The target is the glycine cleavage system H protein from Nitrososphaerota, possibly one domain of it.
Target sequence: MSERRSVQERLLTYDNLWVKIEQRSPTPMIRVGIKDTVLKTIGQVEAFRALPKGRCVNKGYPFGSIEHGRKIIILRSPVTGSIVEVNEEVIKNSQLINEDPYGKGWIAVLKPNNIEELNALL
Starting binder, a 65-residue minibinder: SETEAFDRIKPYEKDEDASKVLIRFAFDLLNSDDLDEVLEKYKKERPDLKEVIEANVKFVKELRQ

Modelled complex:
Amino acid sequence: MSERRSVQERLLTYDNLWVKIEQRSPTPMIRVGIKDTVLKTIGQVEAFRALPKGRCVNKGYPFGSIEHGRKIIILRSPVTGSIVEVNEEVIKNSQLINEDPYGKGWIAVLKPNNIEELNALL
Amino acid sequence: SETEAFDRIKPYEKDEDASKVLIRFAFDLLNSDDLDEVLEKYKKERPDLKEVIEANVKFVKELRQ
């Protein structure tokens, strides 16, 4: 019997996103992706767009979008901060979002300007 | 910041077709090194939205100077 993850860790969420806090020096960062419940509603992601690496974004402002047919879902930043990384594999192949939403389907890493904003996610 | 481009499209939020096009436009604009190419693409697609498209391109051009 595997003991890995048998005690469930609570997954953080914000709007349409799952959020994982990555403890890094000198400051924590957040990794985000799209919740599987959202993906069930929209279906197969046909297009993914994001702000480029290095861009600053305010909490609640769009940093990306996903599309299927006539549907578009705006992806809003959980924090005021900057985009440190965008998943280039997902840009090349947006179906990774559907195939492995909590793993290879991650979409961005953000650096909060103020780490106290992370408390609102807990 | 350049994400203020999204504030300029907020008045169109009740027009779902225009709002969707302007969201795509804003992401294309903020990702592009050739702002005039994005300007011409979206002015051609939605000439009725010319004013907001031109204003956002001008805004981003000025921020990047």
Every structure and every binding effect described here is computed, not measured in a laboratory.

Problem: The starting design is the incumbent. A candidate carries D15E/K50R, with D15 in a loop and K50 on helix 4 of the binder. Both mutations keep the sign of the charge and change the side chain's size or shape. How does the candidate compare?

Solution: Its predicted affinity is much lower, so the incumbent stays. Neither D15 nor K50 has a steady contact with the target, and the candidate's modelled placement is too uncertain to read new ones. The contacts therefore don't explain the drop, and the two mutations can't be separated.

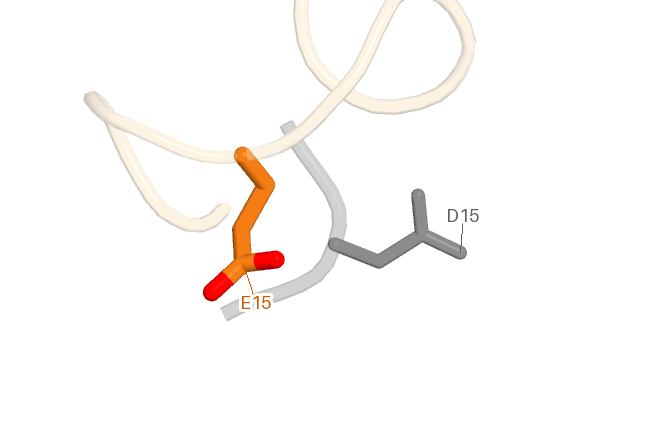
D15E in close-up, with the old side chain gray, the new one orange and the target's residues blue, though none lies close enough to be drawn. The close-ups each come from a single predicted structure, whose polar contacts are dashed; the text goes by what most predictions agree on, which may be fewer bonds.

Problem: The next candidate is T3I/R24Q. T3 on helix 1 gives up a small polar side chain for a larger greasy one, while R24 on helix 2 gives up its positive charge. Does the incumbent keep its place?

Solution: It does, because the candidate is a much poorer predicted binder. In the incumbent, T3 rests against the target's V57, and R24 forms a salt bridge with the target's E67. Neutral glutamine can't form that salt bridge, which may be part of the cost. The candidate has no reliable pose, however, and T3I may matter as much.

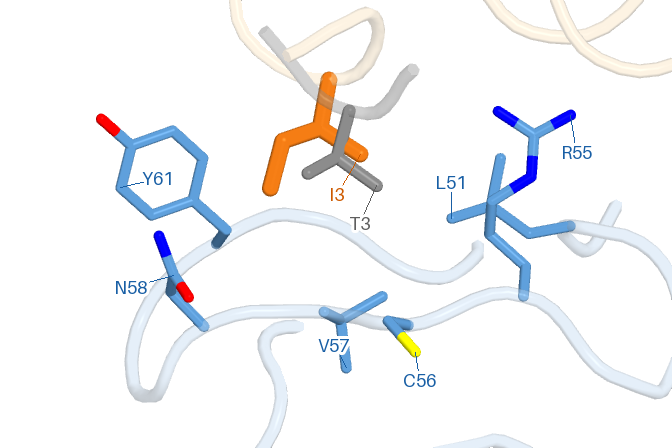
T3I in close-up, with the target's L51, R55, C56, V57, N58 and Y61.

Problem: I53M is a single mutation on helix 4, exchanging a branched greasy side chain for a longer, unbranched one. What should happen to predicted affinity?

Solution: Predicted affinity is higher, and I53M is carried forward in the new incumbent. Position 53 has no steady contact with the target before or after the change, so the interface offers no explanation. The benefit, if real, must be indirect.

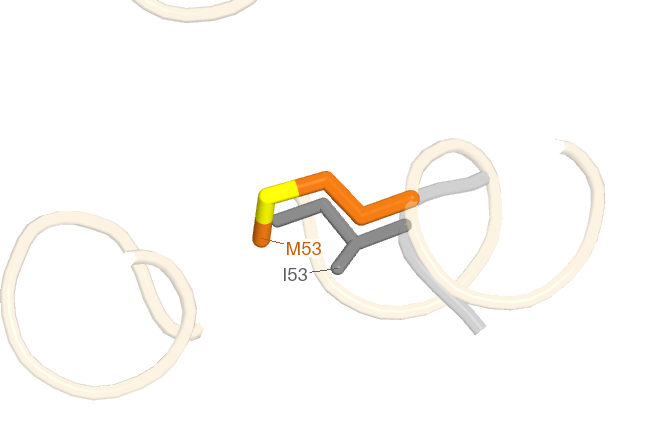
I53M in close-up, where no target residue is near enough to be drawn.

Problem: K20I/L30I places two isoleucines on helix 2. One replaces a charged lysine, and the other replaces leucine with a side chain of the same size but different branching. Is this better or worse than the incumbent?

Solution: The pair is expected to enhance affinity, and both mutations join the incumbent. K20 lies against the target's R70 and I72, whereas I20 keeps only I72, a greasy partner for a greasy side chain. L30 touches the target's L51, and I30 adds P52 and R55. The hydrogen bond from the backbone at position 30 to R55 persists. Elsewhere, the binder's S1 gains a hydrogen bond to the backbone of C56 and T3 gains contact with L51, while F27 loses S65. Better greasy packing is a reasonable inference, but the shares of the two mutations are unknown.

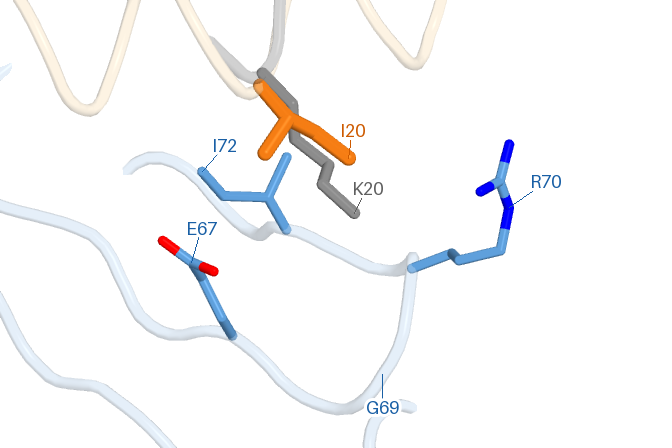
K20I in close-up, with the target's E67, G69, R70 and I72.

Problem: E2R/D7N alters two acidic residues on helix 1. The first becomes positive and the second neutral. How does the candidate fare?

Solution: It is a much poorer predicted binder, and the incumbent remains. E2 forms a salt bridge with the target's R55, while D7 hydrogen-bonds to Y61 and packs against it. An arginine at position 2 would bring a positive charge towards another positive charge, a likely source of trouble. With no dependable pose for the candidate, the part played by D7N stays open.

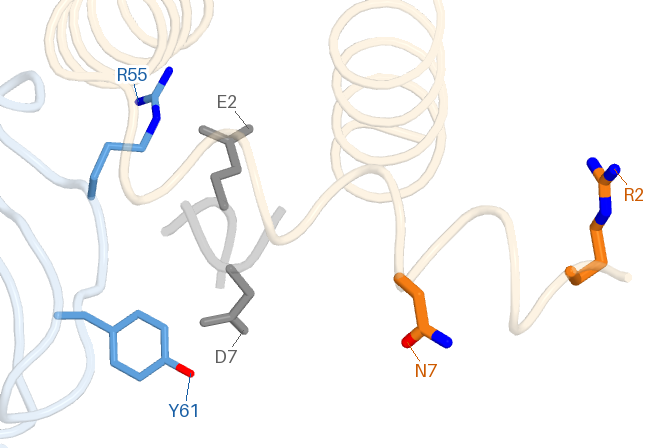
E2R/D7N in close-up, laid onto the earlier design's pose, with the target's R55 and Y61.

Problem: E4I/D7E also falls on helix 1. E4 becomes greasy, and D7 keeps its charge but grows longer. Can the candidate displace the incumbent?

Solution: No, its predicted affinity is much lower. E4 only grazes the target's N58 and Y61, and I4 has no steady contact at all. D7 loses its hydrogen bond to Y61, leaving E7 with a slight touch. The same charge on a longer side chain may not fit the same spot. Contacts from S1 to C56, T3 to V57 and I30 to R55 disappear too, so the loss can't be pinned on either mutation.

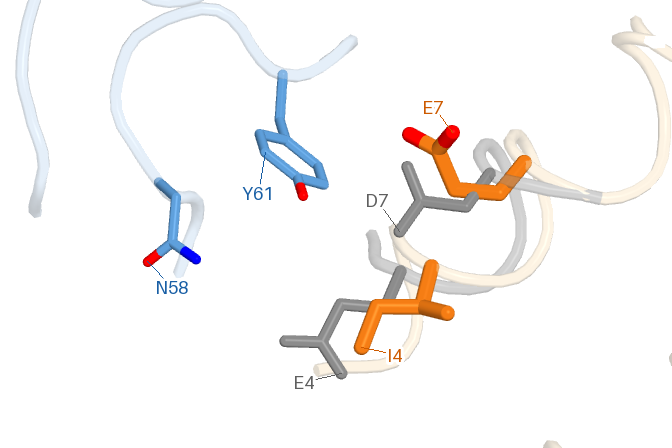
E4I/D7E in close-up, with the target's N58 and Y61.

Problem: K14F turns a charged loop residue into a large aromatic one. What does the prediction say?

Solution: The mutation is expected to reduce affinity by a large margin, so K14 is retained. K14 makes no steady contact with the target, and the model finds no trustworthy placement for the candidate. Nothing in the interface accounts for the result.

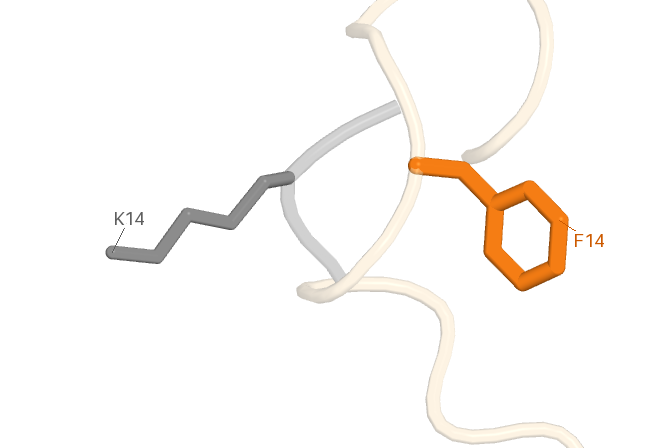
K14F in close-up, with no target residue near enough to be drawn.

Problem: I30T returns to helix 2, replacing isoleucine with a smaller, more polar side chain. Is threonine an adequate substitute?

Solution: Not by this prediction: affinity is much lower, and I30 stays. I30 packs against the target's L51, P52 and R55, but T30 reaches only L51. The backbone hydrogen bond to R55 survives, so its loss can't be the cause. The likelier reason is the missing greasy surface, although S1's hydrogen bond to C56 and R24's packing on E67 vanish as well.

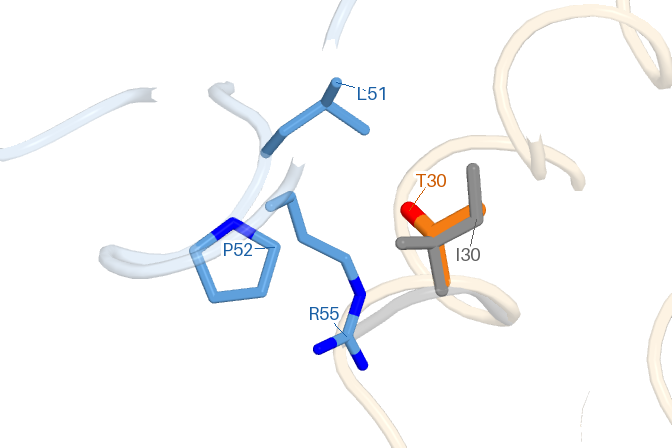
I30T in close-up, with the target's L51, P52 and R55.

Problem: N31D changes an amide on helix 2 into an acid of almost the same size. Does so small a change matter?

Solution: It matters a great deal here, as the candidate is a much poorer predicted binder and is set aside. The side chain of N31 hydrogen-bonds to the backbone of the target's A50 and also packs on P52. D31 keeps the packing but not the hydrogen bond, whose loss probably contributes. Three other contacts fade: T3 with L51, R24 with E67 and F27 with A50.

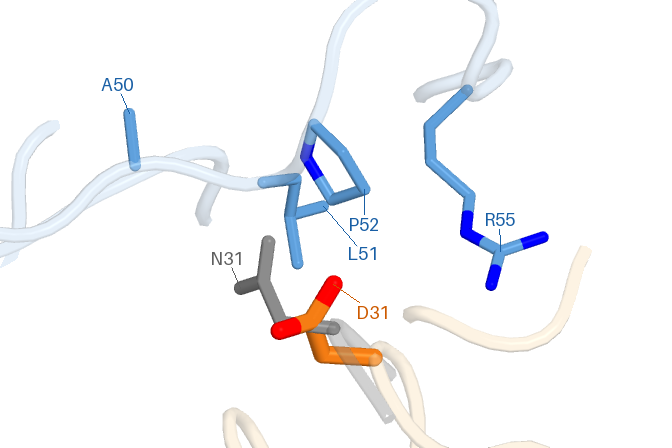
N31D in close-up, with the target's A50, L51, P52 and R55.

Problem: N31V puts a greasy side chain at the same position, with no hydrogen-bonding group. How does it rank?

Solution: Well below the incumbent in predicted affinity, so N31 remains. V31 still packs on the target's P52, but the hydrogen bond to the backbone of A50 is gone. Valine's side chain cannot make one, and that is a plausible reason for the drop. Contacts from S1 to C56, T3 to L51 and F27 to A50 are lost alongside it.

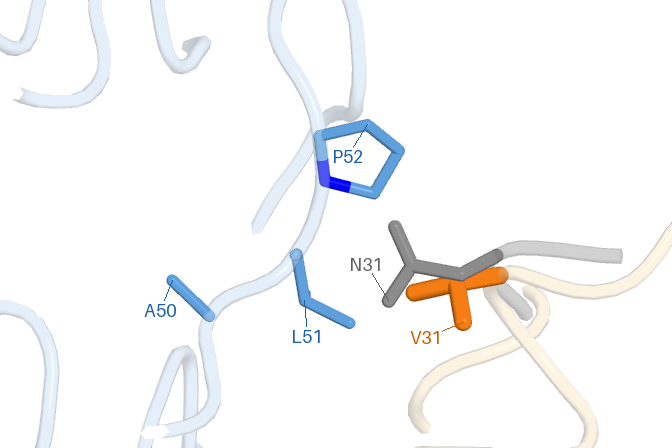
N31V in close-up, with the target's A50, L51 and P52.

Problem: T3L/N31Y enlarges two side chains at once, a greasy one on helix 1 and an aromatic one on helix 2. Do the larger groups help?

Solution: Together they are expected to reduce affinity greatly, and neither is kept. T3 touches the target's L51, V57 and Y61, while the bulkier L3 holds only V57. Y31, by contrast, keeps the hydrogen bond to the backbone of A50 and packs on A50, L51 and P52. More contact at position 31 evidently doesn't rescue the pair. The poorer fit of L3 is one possible reason, but the two effects can't be separated.

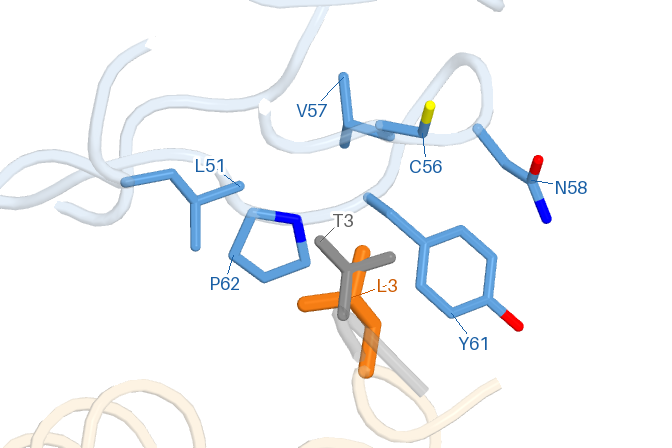
T3L in close-up, with the target's L51, C56, V57, N58, Y61 and P62.

Problem: A26V/N56V introduces two valines, on helix 2 and helix 4. One replaces a smaller greasy side chain, the other a polar one. Where does the candidate land?

Solution: It is a better predicted binder, and both valines are carried forward in the new incumbent. Neither position has a steady contact with the target, before or after. The only listed change at the interface is a loss, I30's packing on R55, so the contacts don't explain the gain. Nor is it clear which valine matters.

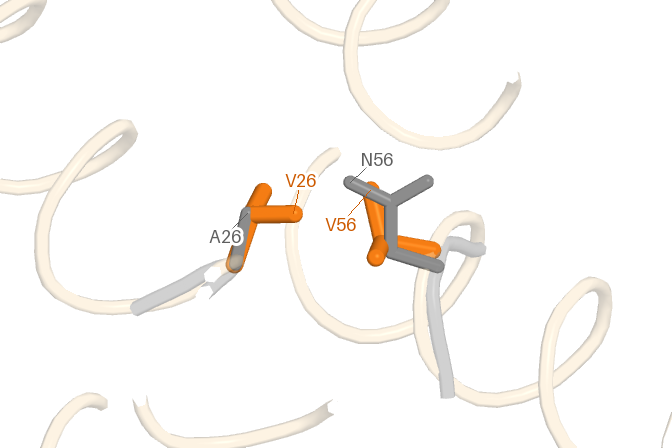
A26V/N56V in close-up, with no target residue near enough to be drawn.

Problem: R8L removes a positive charge from helix 1 and leaves a greasy side chain. Does predicted affinity move?

Solution: It is practically unchanged, and the incumbent stays with R8. Neither side chain contacts the target steadily. F27 of the binder gains packing on the target's P62, but this brings no visible benefit.

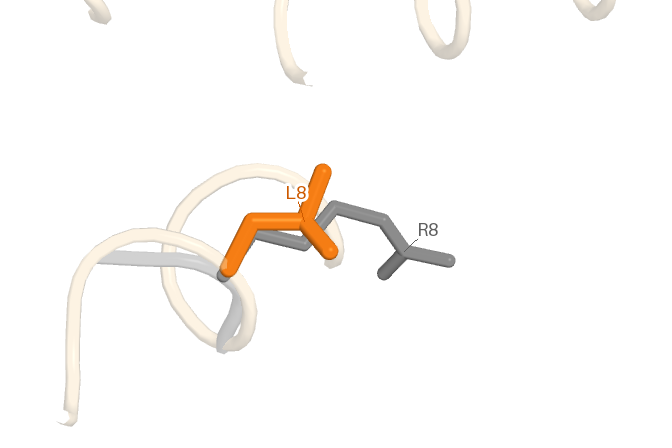
R8L in close-up, with no target residue near enough to be drawn.

Problem: E2R/D7L reverses one charge on helix 1 and replaces another with a greasy side chain. What is the predicted effect?

Solution: Predicted affinity is much lower, and both acids stay. The incumbent has E2 in a salt bridge with the target's R55 and D7 hydrogen-bonded to Y61. Arginine would face R55 with a like charge, and leucine's side chain can't hydrogen-bond, so either change could hurt. The candidate's own contacts can't be read, as its modelled position isn't reliable.

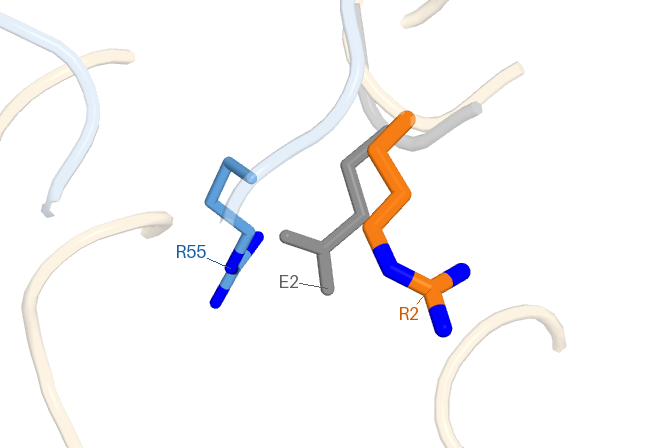
E2R in close-up, with the target's R55.

Problem: T3Y/F6V trades sizes on helix 1: a small residue becomes a large aromatic, and a large aromatic becomes a small greasy residue. Is the exchange even?

Solution: Far from it, since the candidate is a much poorer predicted binder. T3 packs on the target's L51, V57 and Y61, and F6 packs on P62. Valine offers less surface than phenylalanine, while tyrosine may be too large for T3's place. Without a settled pose, neither inference can be confirmed.

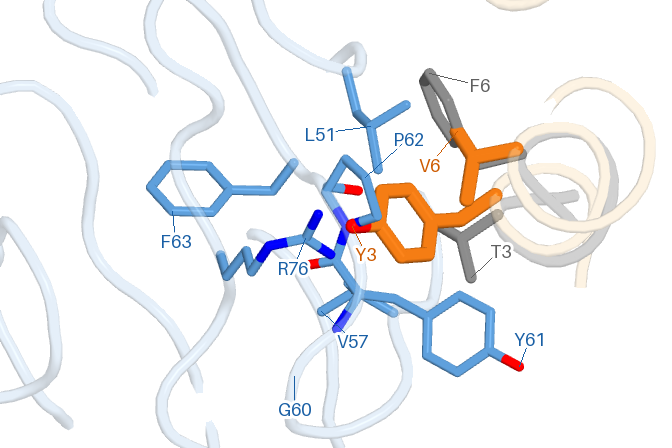
T3Y/F6V in close-up, laid onto the earlier design's pose, with the target's L51, V57, G60, Y61, P62, F63 and R76.

Problem: E16P puts a proline on helix 2 in place of an acid. Does the helix tolerate it?

Solution: Apparently so, because predicted affinity is about the same; the incumbent is kept. Position 16 has no steady contact with the target either way. I20 trades its packing on R70 for packing on E67, a shift with no clear consequence.

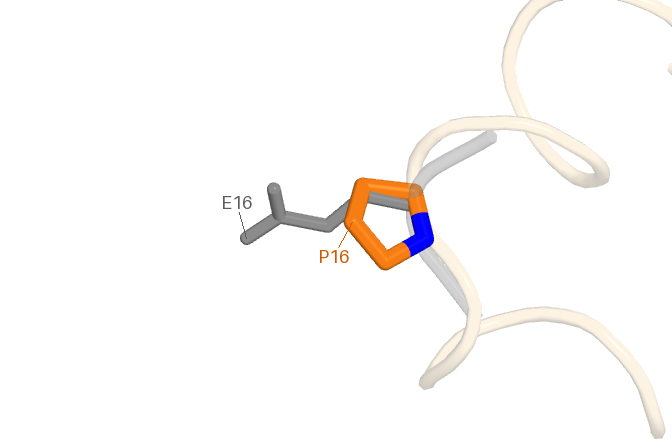
E16P in close-up, with no target residue near enough to be drawn.

Problem: E4I/D17W removes two negative charges, placing isoleucine on helix 1 and a large aromatic on helix 2. Which design is favored?

Solution: The incumbent, as the candidate's predicted affinity is much lower. I4 grazes the target's N58 and Y61 just as E4 does. D17 forms a salt bridge with R70, whereas W17 merely packs on it. Losing that charge pairing is a likely contributor, though F27 also loses A50 and E4I can't be cleared.

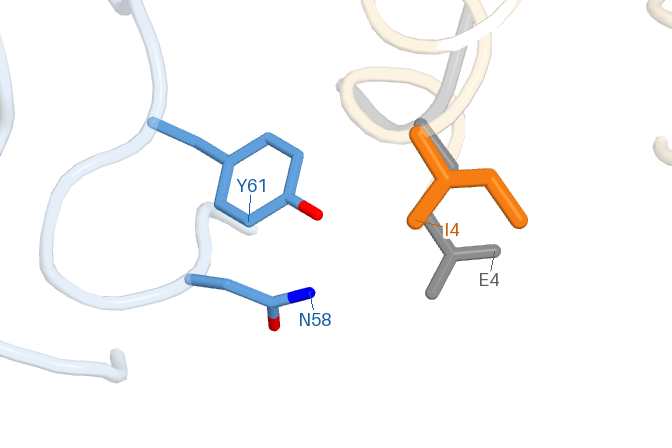
E4I in close-up, with the target's N58 and Y61.

Problem: E4D/I30T shortens an acid on helix 1 and brings threonine back to position 30. How does the pair compare with the incumbent?

Solution: It is a poorer predicted binder, by a plain margin, and is not adopted. D4 keeps the same faint contact with N58 and Y61. I30 packs on the target's L51 and P52, while T30 keeps only L51; the backbone hydrogen bond to R55 is intact. The lost greasy contact is again a fair inference, with some doubt left by E4D.

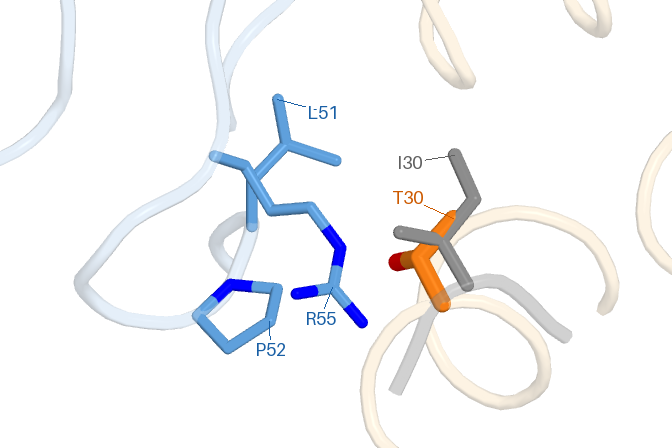
I30T in close-up, with the target's L51, P52 and R55.

The overall best is the incumbent carrying K20I, A26V, L30I, I53M and N56V, whose predicted affinity is far higher than the starting design's.
Final binder: SETEAFDRIKPYEKDEDASIVLIRFVFDLINSDDLDEVLEKYKKERPDLKEVMEAVVKFVKELRQ

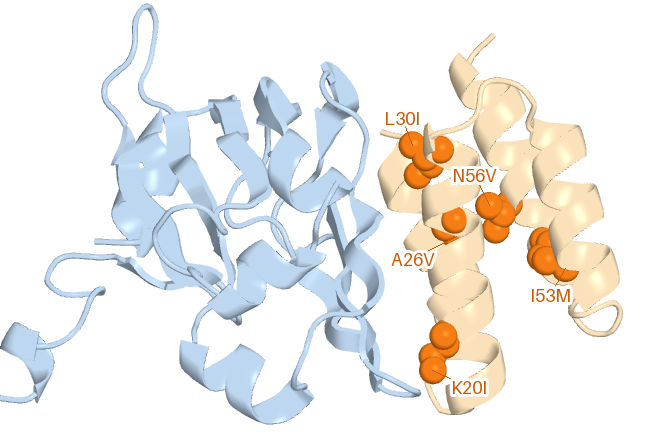
The whole final complex, with the target pale blue, the binder pale orange and the side chains that differ from the start shown as orange spheres.

What this target wants, so far as the predictions show, is a binder whose helices 1 and 2 combine greasy packing with well-placed polar and charged groups. Position 30 favors isoleucine over threonine, which gives up contact with P52. Position 31 favors asparagine, whose side chain hydrogen-bonds to the backbone of A50. Aspartate and valine both lose that bond and rank far lower; tyrosine keeps it, but was tried only beside T3L.

Charge should complement the target. E2 faces R55, D17 faces R70 and R24 faces E67, and candidates that remove these pairings all do much worse, though always with a second mutation present. D7 looks equally worth keeping for Y61: asparagine, glutamate and leucine all appear in much poorer pairs. The small T3 is best left alone on the same cautious grounds, as is F6 against P62. F27 fills the largest greasy contact, around L51 and F63, and was never varied. Isoleucine at position 20 suits I72, but its gain came jointly with L30I.

Avoid, then, reversing the acid at position 2, trimming greasy surface at position 30 or losing the side-chain hydrogen bond at position 31. Positions away from the target are not automatically safe either: R8L and E16P change little, K14F is costly, and I53M helps for reasons the contacts don't reveal.